# Nanobody substitutions against a Pseudomonas SLT domain protein

The target is a transglycosylase SLT domain-containing protein from Pseudomonas, possibly represented here by just one domain.

Target sequence: MATSVTWAGLALLCFALKSHSAELPPPAYQLAAHAANIPSEVLYSVALQESGTRLRGQLVPWPWTLNVAGASYRFATRADACTALIIALAQAGPKRVDVGLGQVNMGWNGQRFKSSNPCDALNPYKNLDVAAQMLAELRAWR

Starting nanobody: QVQLVESGGGLVQAEGSLRLSCLVSGDFFGLLSMGWYRQAPGKQREFVARISFRGGTNYADSVRGRFTISKDNSKKTLYLQMGSLQPEDTAVYYCRLLNVGDYWGQGTQVTVSS

The two are predicted to dock like this:
Amino acid sequence: MATSVTWAGLALLCFALKSHSAELPPPAYQLAAHAANIPSEVLYSVALQESGTRLRGQLVPWPWTLNVAGASYRFATRADACTALIIALAQAGPKRVDVGLGQVNMGWNGQRFKSSNPCDALNPYKNLDVAAQMLAELRAWR
Amino acid sequence: QVQLVESGGGLVQAEGSLRLSCLVSGDFFGLLSMGWYRQAPGKQREFVARISFRGGTNYADSVRGRFTISKDNSKKTLYLQMGSLQPEDTAVYYCRLLNVGDYWGQGTQVTVSS
Repeated sequence: MATSVTWAGLALLCFALKSHSAELPPPAYQLAAHAANIPSEVLYSVALQESGTRLRGQLVPWPWTLNVAGASYRFATRADACTALIIALAQAGPKRVDVGLGQVNMGWNGQRFKSSNPCDALNPYKNLDVAAQMLAELRAWR
Repeated sequence: QVQLVESGGGLVQAEGSLRLSCLVSGDFFGLLSMGWYRQAPGKQREFVARISFRGGTNYADSVRGRFTISKDNSKKTLYLQMGSLQPEDTAVYYCRLLNVGDYWGQGTQVTVSS
């Protein structure tokens, strides 16, 4: 049956996942979601949408992910992603670079990391904290 | 709008050598991890070699020691140096981007005669 996909539809998908078991998102998502007062399943779903990659046939969020000028690049390690991030910022400019699990735009939102080291945006905990706060701010306008 | 164009294939005798090239169009070549795959008649496409954007390499067991993968960032070109070629290496060889999308070249035929 064809169903319309809406904001409510996305939330129902998250609830359907809950109904199958008491499975929770990994602890990093729970911590960030709790601090932002949002459901951890919503944060995890956003991370899947933003940084999801196929790993052995399963879609999982990938922390070593950059979007540079509209193209998504994946890296095997944090060190590789950090080297690539420095290059991408220099060549594309921060407004064209999104980073990490939540794909945080470095030009518009990079200041939220409160760090002179741009590679701090790759830290899964820091990235999810920023992404969760941004998501909480969007919900306040609903 | 990334395009991959392979070249350098052809007919060669067993124990011979070939060098394949893959020219990449587009920006940010220095961020690319890339690889070579091949498909022999009647077989599925199989991994041959890969190189990370930082230069780390990995090879299929069947080609290790005979093939060398490399990149030239200034020329936006990926290479496969193939040595000690055997008839079993006969295939269409494809280059591929590994860390961006699902981009493949058109393929170049390598035929190794006994």

The target's site includes helical residues D80, T83, A84, I87, A88, Q91 and A92, strand residues V68, S72, Y73 and R74, and loop residues A69 and F75. Numbering is sequential along each chain, not an antibody scheme.

Every structure and binding outcome here is computed rather than measured. Each step makes substitutions in the parent, the best nanobody so far, and is judged against it.

## Step 1: L31I

Is predicted binding better after L31I in CDR1?

Result: No, it is worse. Isoleucine meets the same target residues as leucine, Y73, A84 and I87, but the binder's N99 loses a hydrogen bond to the target's R74 backbone. Branching nearer the main chain may subtly disturb the fit.

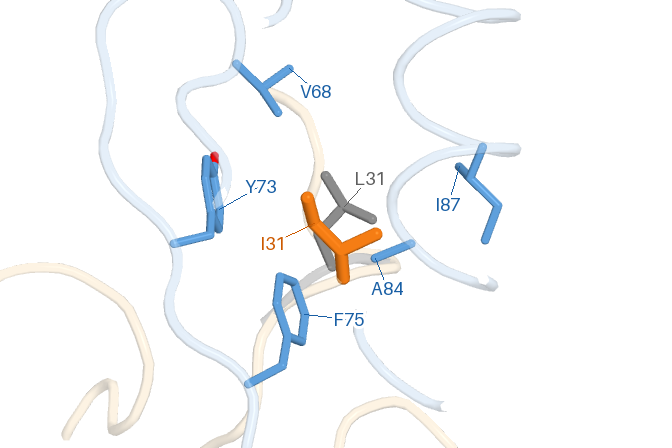
L31I near target Y73, A84 and I87, with the old side chain gray, the new one orange and target residues blue. Each close-up shows one of several predicted models, with close polar atoms joined by dashes; only those that persist from model to model count as bonds in the text.

## Step 2: F28S

A colleague expects F28S, in CDR1, to bind more poorly than the parent. Do the predictions agree?

Result: Yes, much more poorly. The phenylalanine ring rests against target V68, A69, Q91 and A92, whereas the serine variant has no reliable placement. A small polar side chain probably cannot cover this largely nonpolar patch.

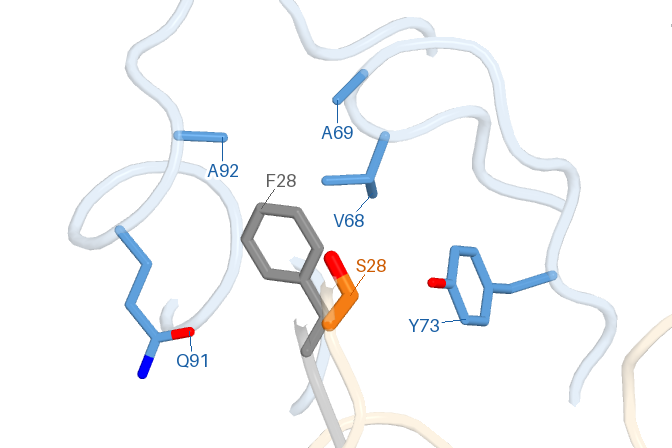
F28S near target V68, A69, Q91 and A92.

## Step 3: F28G

Suppose F28G is swapped in. Is that a predicted upgrade?

Result: No, a large downgrade. Glycine offers no side chain to the target patch around V68 and A92, and the binding mode becomes uncertain. Added loop flexibility may compound the loss.

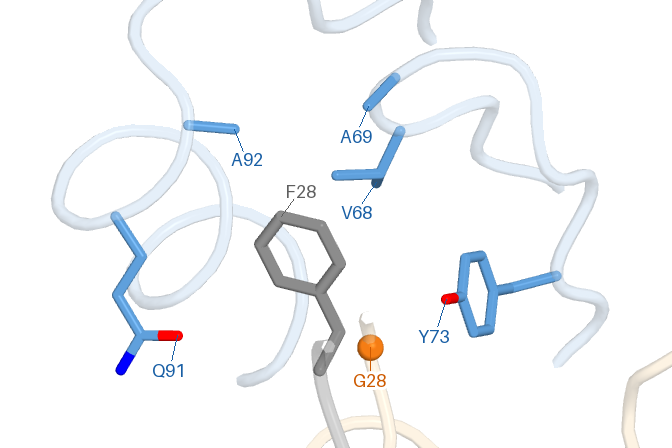
F28G beside target V68, A69, Q91 and A92.

## Step 4: N99Y

Does N99Y, in CDR3, sacrifice predicted binding strength?

Result: Yes, heavily. N99 lies against target R74 and hydrogen-bonds to its backbone, including through its own main chain. Tyrosine gives no trustworthy arrangement, perhaps because its bulky ring disrupts this close pairing.

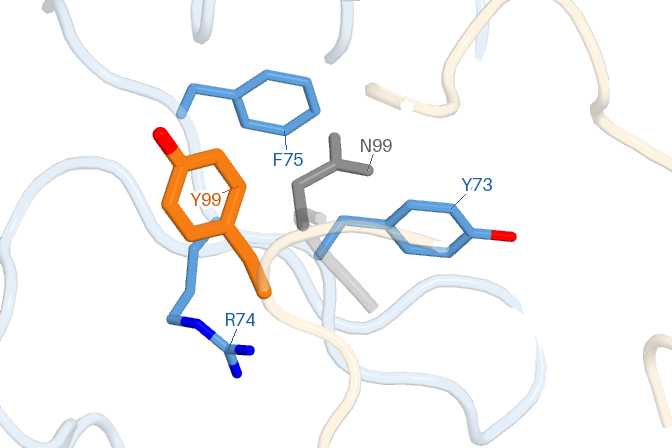
N99Y laid onto the parent's pose, near target Y73, R74 and F75.

## Step 5: F53Y+V100W

How does F53Y+V100W affect modelled recognition of the target?

Result: Recognition suffers greatly. In the parent, F53 of CDR2 sits against target F75, D80, T83 and A84, while V100 of CDR3 contacts target Y73. With both enlarged, the complex cannot be placed with confidence, and this step cannot apportion the blame.

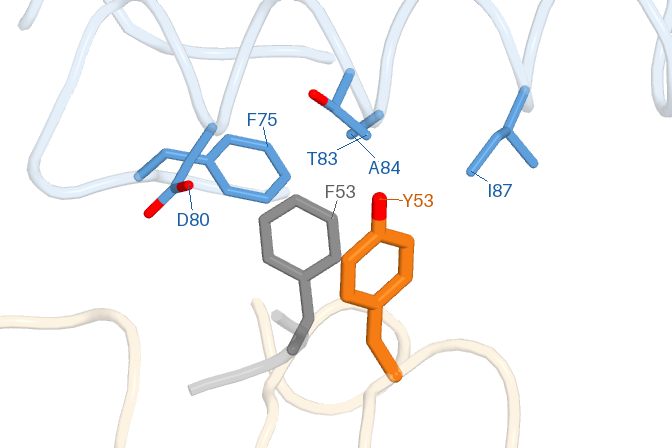
The F53Y substitution near target F75, D80, T83 and A84.

## Step 6: F28L+L31M

Is computed binding better after F28L+L31M?

Result: No, it is far worse. L28 keeps target V68 but trades A69, Q91 and A92 for Y73 and A88. M31 keeps target A84 and I87 but exchanges Y73 for T83. The nanobody shifts, and its N99 loses a hydrogen bond to the target's R74 backbone. Shape seems to matter here, since both replacements are hydrophobic.

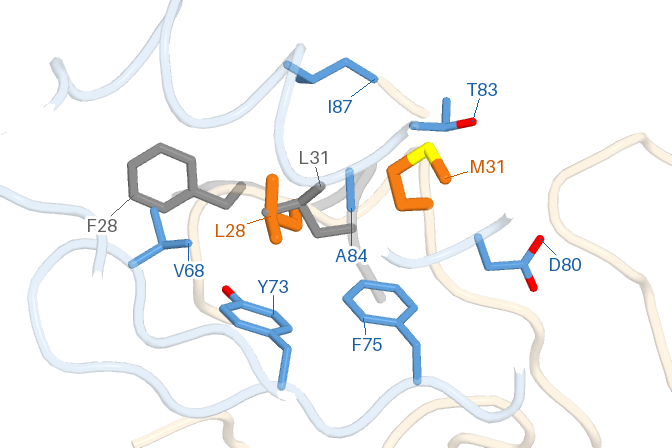
F28L+L31M near target V68, Y73, T83, A84 and I87.

## Step 7: V100S

Is it true, as a colleague supposes, that V100S is predicted to bind more poorly than the parent?

Result: No, it is predicted to bind more strongly. Serine keeps valine's contact with target Y73 and adds a hydrogen bond to the target's S72 backbone. A small hydroxyl-bearing side chain seems well suited to this strand. V100S is carried forward.

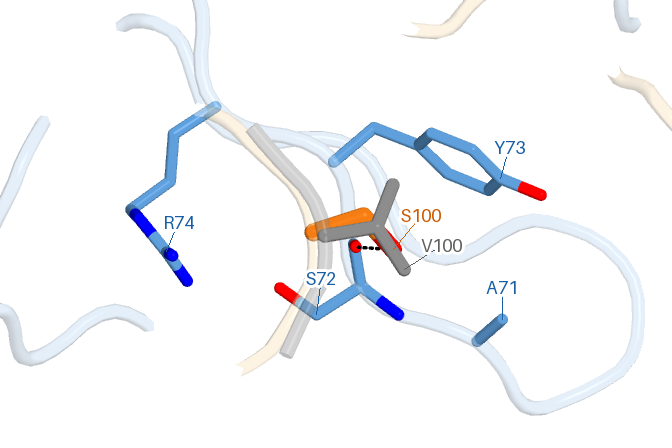
V100S beside target S72, Y73 and R74.

## Step 8: F28V

Would swapping in F28V be an upgrade for modelled binding?

Result: No, a steep downgrade. Valine retains target V68 but gives up A69, Q91 and A92. It is nonpolar, yet apparently too short to span the patch as the ring does.

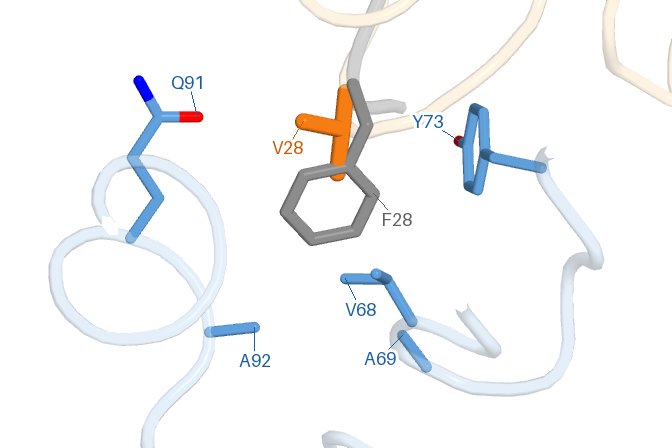
F28V near target V68, A69, Q91 and A92.

## Step 9: F53Y

Does F53Y alone cost predicted binding strength?

Result: Yes, a great deal. One added hydroxyl is enough to leave the nanobody without a dependable pose. Phenylalanine's seat among target F75, D80, T83 and A84 may lack room or a partner for that group. F53Y could therefore account for step 5, leaving the effect of V100W unknown.

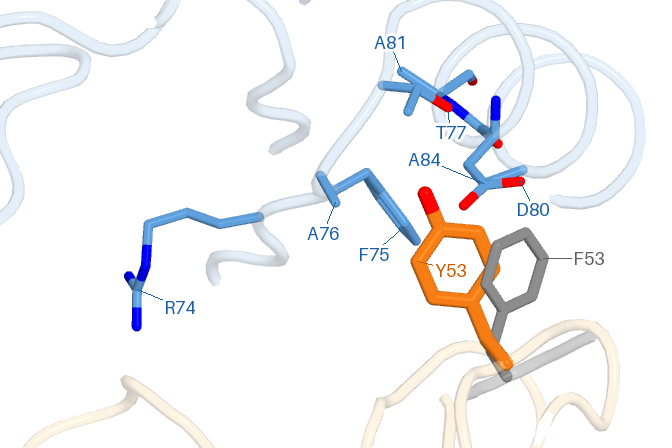
F53Y laid onto the parent's pose, near target F75, D80 and A84.

## Step 10: G30V

What does G30V, in CDR1, do to predicted recognition?

Result: Recognition improves. Glycine makes no persistent target contact, while valine just grazes target I87 and Q91. So light a touch hardly explains the gain, and valine may also steady the loop carrying the binder's F28 and L31. G30V joins V100S in the parent.

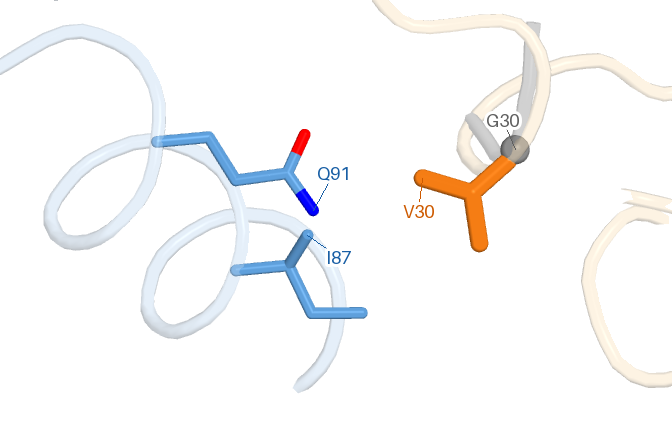
G30V near target I87 and Q91.

## Step 11: L31E

Is binding expected to be better after L31E?

Result: No, far worse. In this parent, L31 nestles among target V68, Y73, A84 and I87, and glutamate leaves its placement unresolved. Burying a negative charge in such nonpolar surroundings is probably costly.

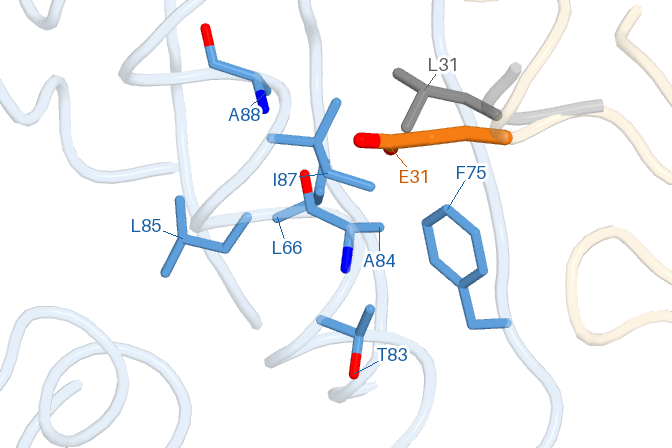
L31E laid onto the parent's pose, near target F75, A84 and I87.

## Step 12: L31K

A colleague thinks L31K binds more poorly than the parent. Do the calculations support that?

Result: Yes, by a wide margin. Lysine also yields no convincing complex when it replaces leucine against target V68, Y73, A84 and I87. Since both signs fare badly, the pocket seems to disfavor charge itself.

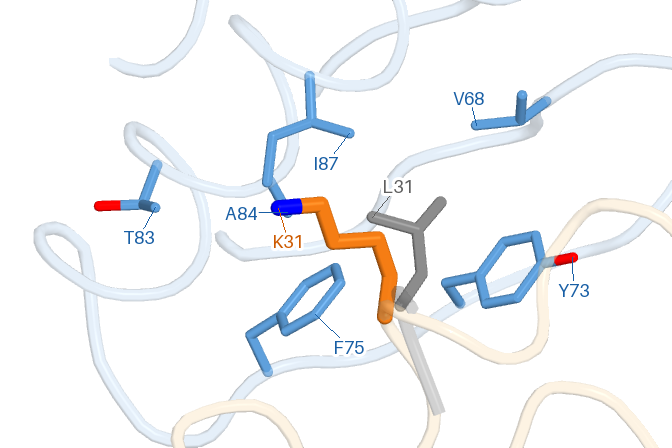
L31K laid onto the parent's pose, near target V68, Y73, A84 and I87.

## Step 13: N58E

Suppose N58E goes into CDR2. Would predicted binding get an upgrade?

Result: No, it is more of a wash. Neither asparagine nor glutamate keeps in contact with the target, which probably explains why the charge matters so little. The parent retains N58.

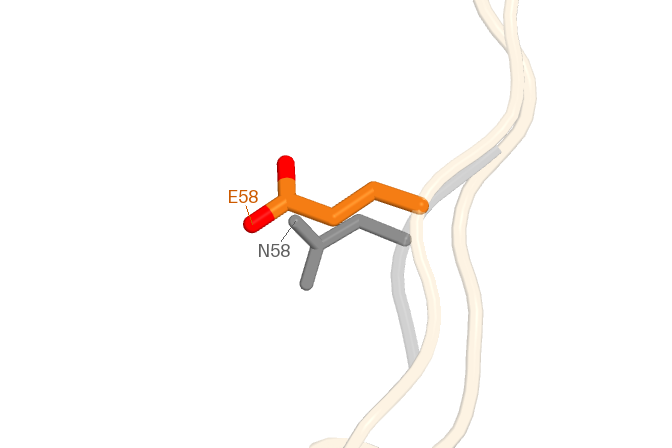
N58E, with no target residue close enough to be drawn.

## Step 14: F28L+N99D

Does F28L+N99D sacrifice computed binding strength?

Result: Yes, severely. L28 keeps target V68 and Q91 but trades A69 and A92 for Y73 and A88. D99 touches target R74 without asparagine's hydrogen bonds to its backbone, and forms no salt bridge. The binder's S100 switches its hydrogen bond from the target's S72 backbone to that of R74. Either substitution, or both, could be responsible.

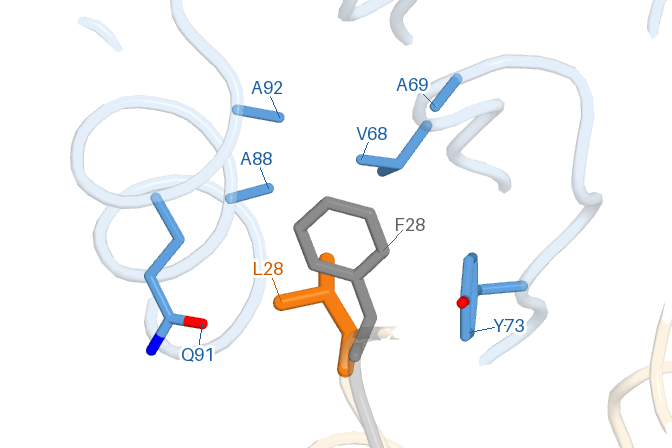
The F28L substitution near target V68, Y73, A88 and Q91.

## Step 15: S33N+R54K

How does S33N+R54K affect recognition in the models?

Result: Recognition improves. In CDR1, N33 brushes target R74, where serine has no lasting contact. In CDR2, K54 preserves arginine's salt bridge to target D80 but gives up its packing on D80 and T83 and its hydrogen bond to T83. These contacts do not explain the gain, and neither substitution can be credited alone. Both enter the parent.

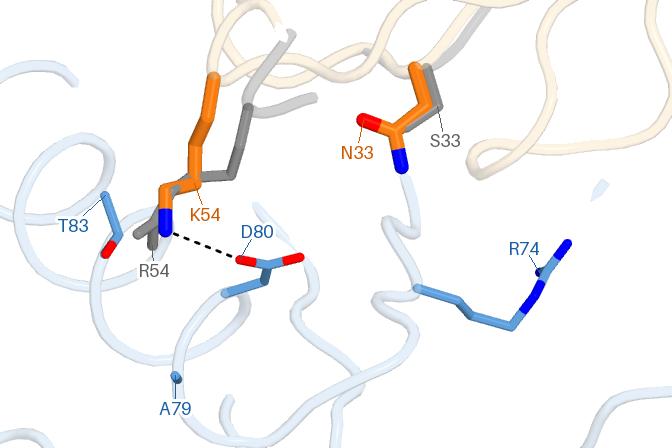
S33N+R54K near target R74, D80 and T83.

## Step 16: S100V

Is predicted binding better after S100V?

Result: No, it is worse. Valine still contacts target Y73 but loses the hydrogen bond to the target's S72 backbone. This reversal of step 7 supports the inference that the hydroxyl is useful, and S100 stays.

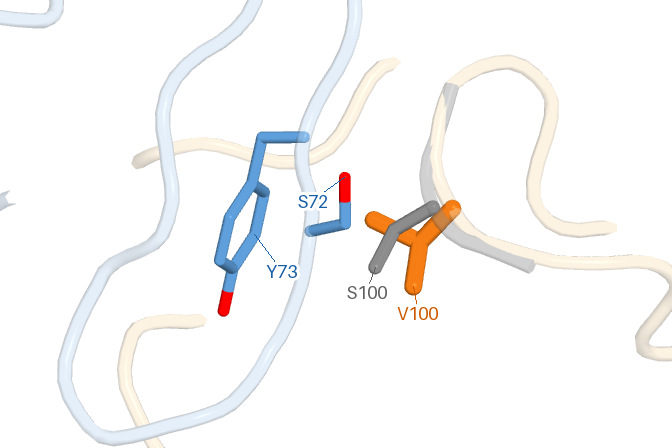
S100V beside target S72 and Y73.

## Step 17: F28D

Is a colleague justified in expecting F28D to bind more poorly than the parent?

Result: Yes, predicted binding is worse. Aspartate contacts target V68 and Y73 but loses A69, Q91 and A92, again suggesting incomplete coverage of the patch. The drop is milder than for serine, glycine or valine, which the contacts do not explain, although the parent also differs.

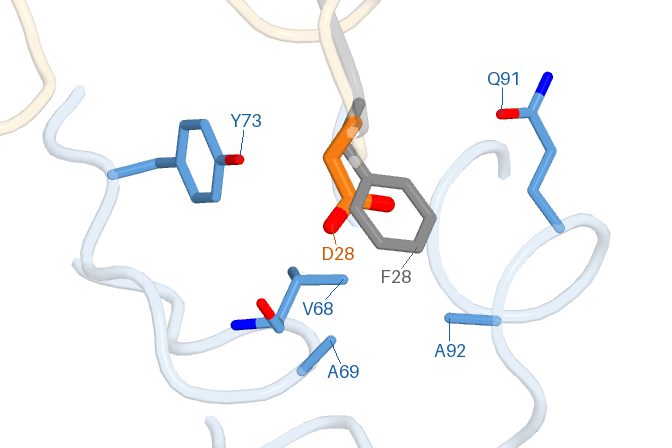
F28D near target V68, A69, Y73, Q91 and A92.

## The final design

The best design comes from step 15 and carries G30V+S33N+R54K+V100S. Its predicted binding is far better than that of the starting nanobody, and its interface is modelled with confidence.

Final nanobody: QVQLVESGGGLVQAEGSLRLSCLVSGDFFVLLNMGWYRQAPGKQREFVARISFKGGTNYADSVRGRFTISKDNSKKTLYLQMGSLQPEDTAVYYCRLLNSGDYWGQGTQVTVSS

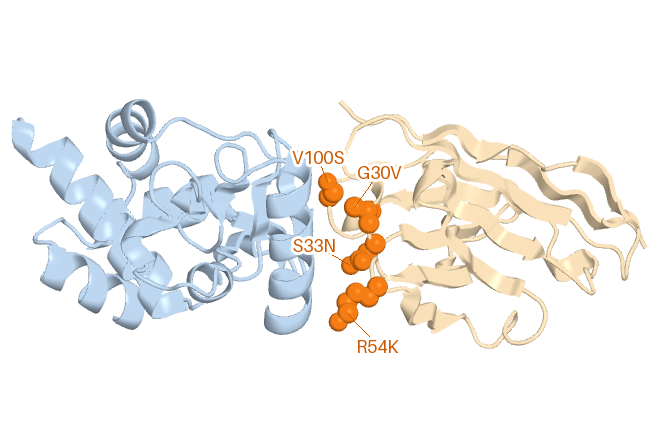
The whole final complex, with the target pale blue, the binder pale orange and side chains that differ from the start as orange spheres.

## What this target wants

The predictions favor a closely fitted hydrophobic core. The binder's F28 covers target V68, A69, Q91 and A92, L31 sits among target V68, Y73, A84 and I87, and F53 lies against target F75 and the helix around A84. Binder L32, never varied, also contacts target Y73.

Around that core, they favor specific polar partners: N99 for the target's R74 backbone, S100 for its S72 backbone, and a positive side chain at binder position 54 for target D80. Valine is preferred to glycine at binder position 30, while N33 and K54 are supported only as a pair.

In the binder, the predictions argue against smaller side chains at 28, charge or isoleucine at 31, tyrosine at 53 or 99, and valine in place of serine at 100.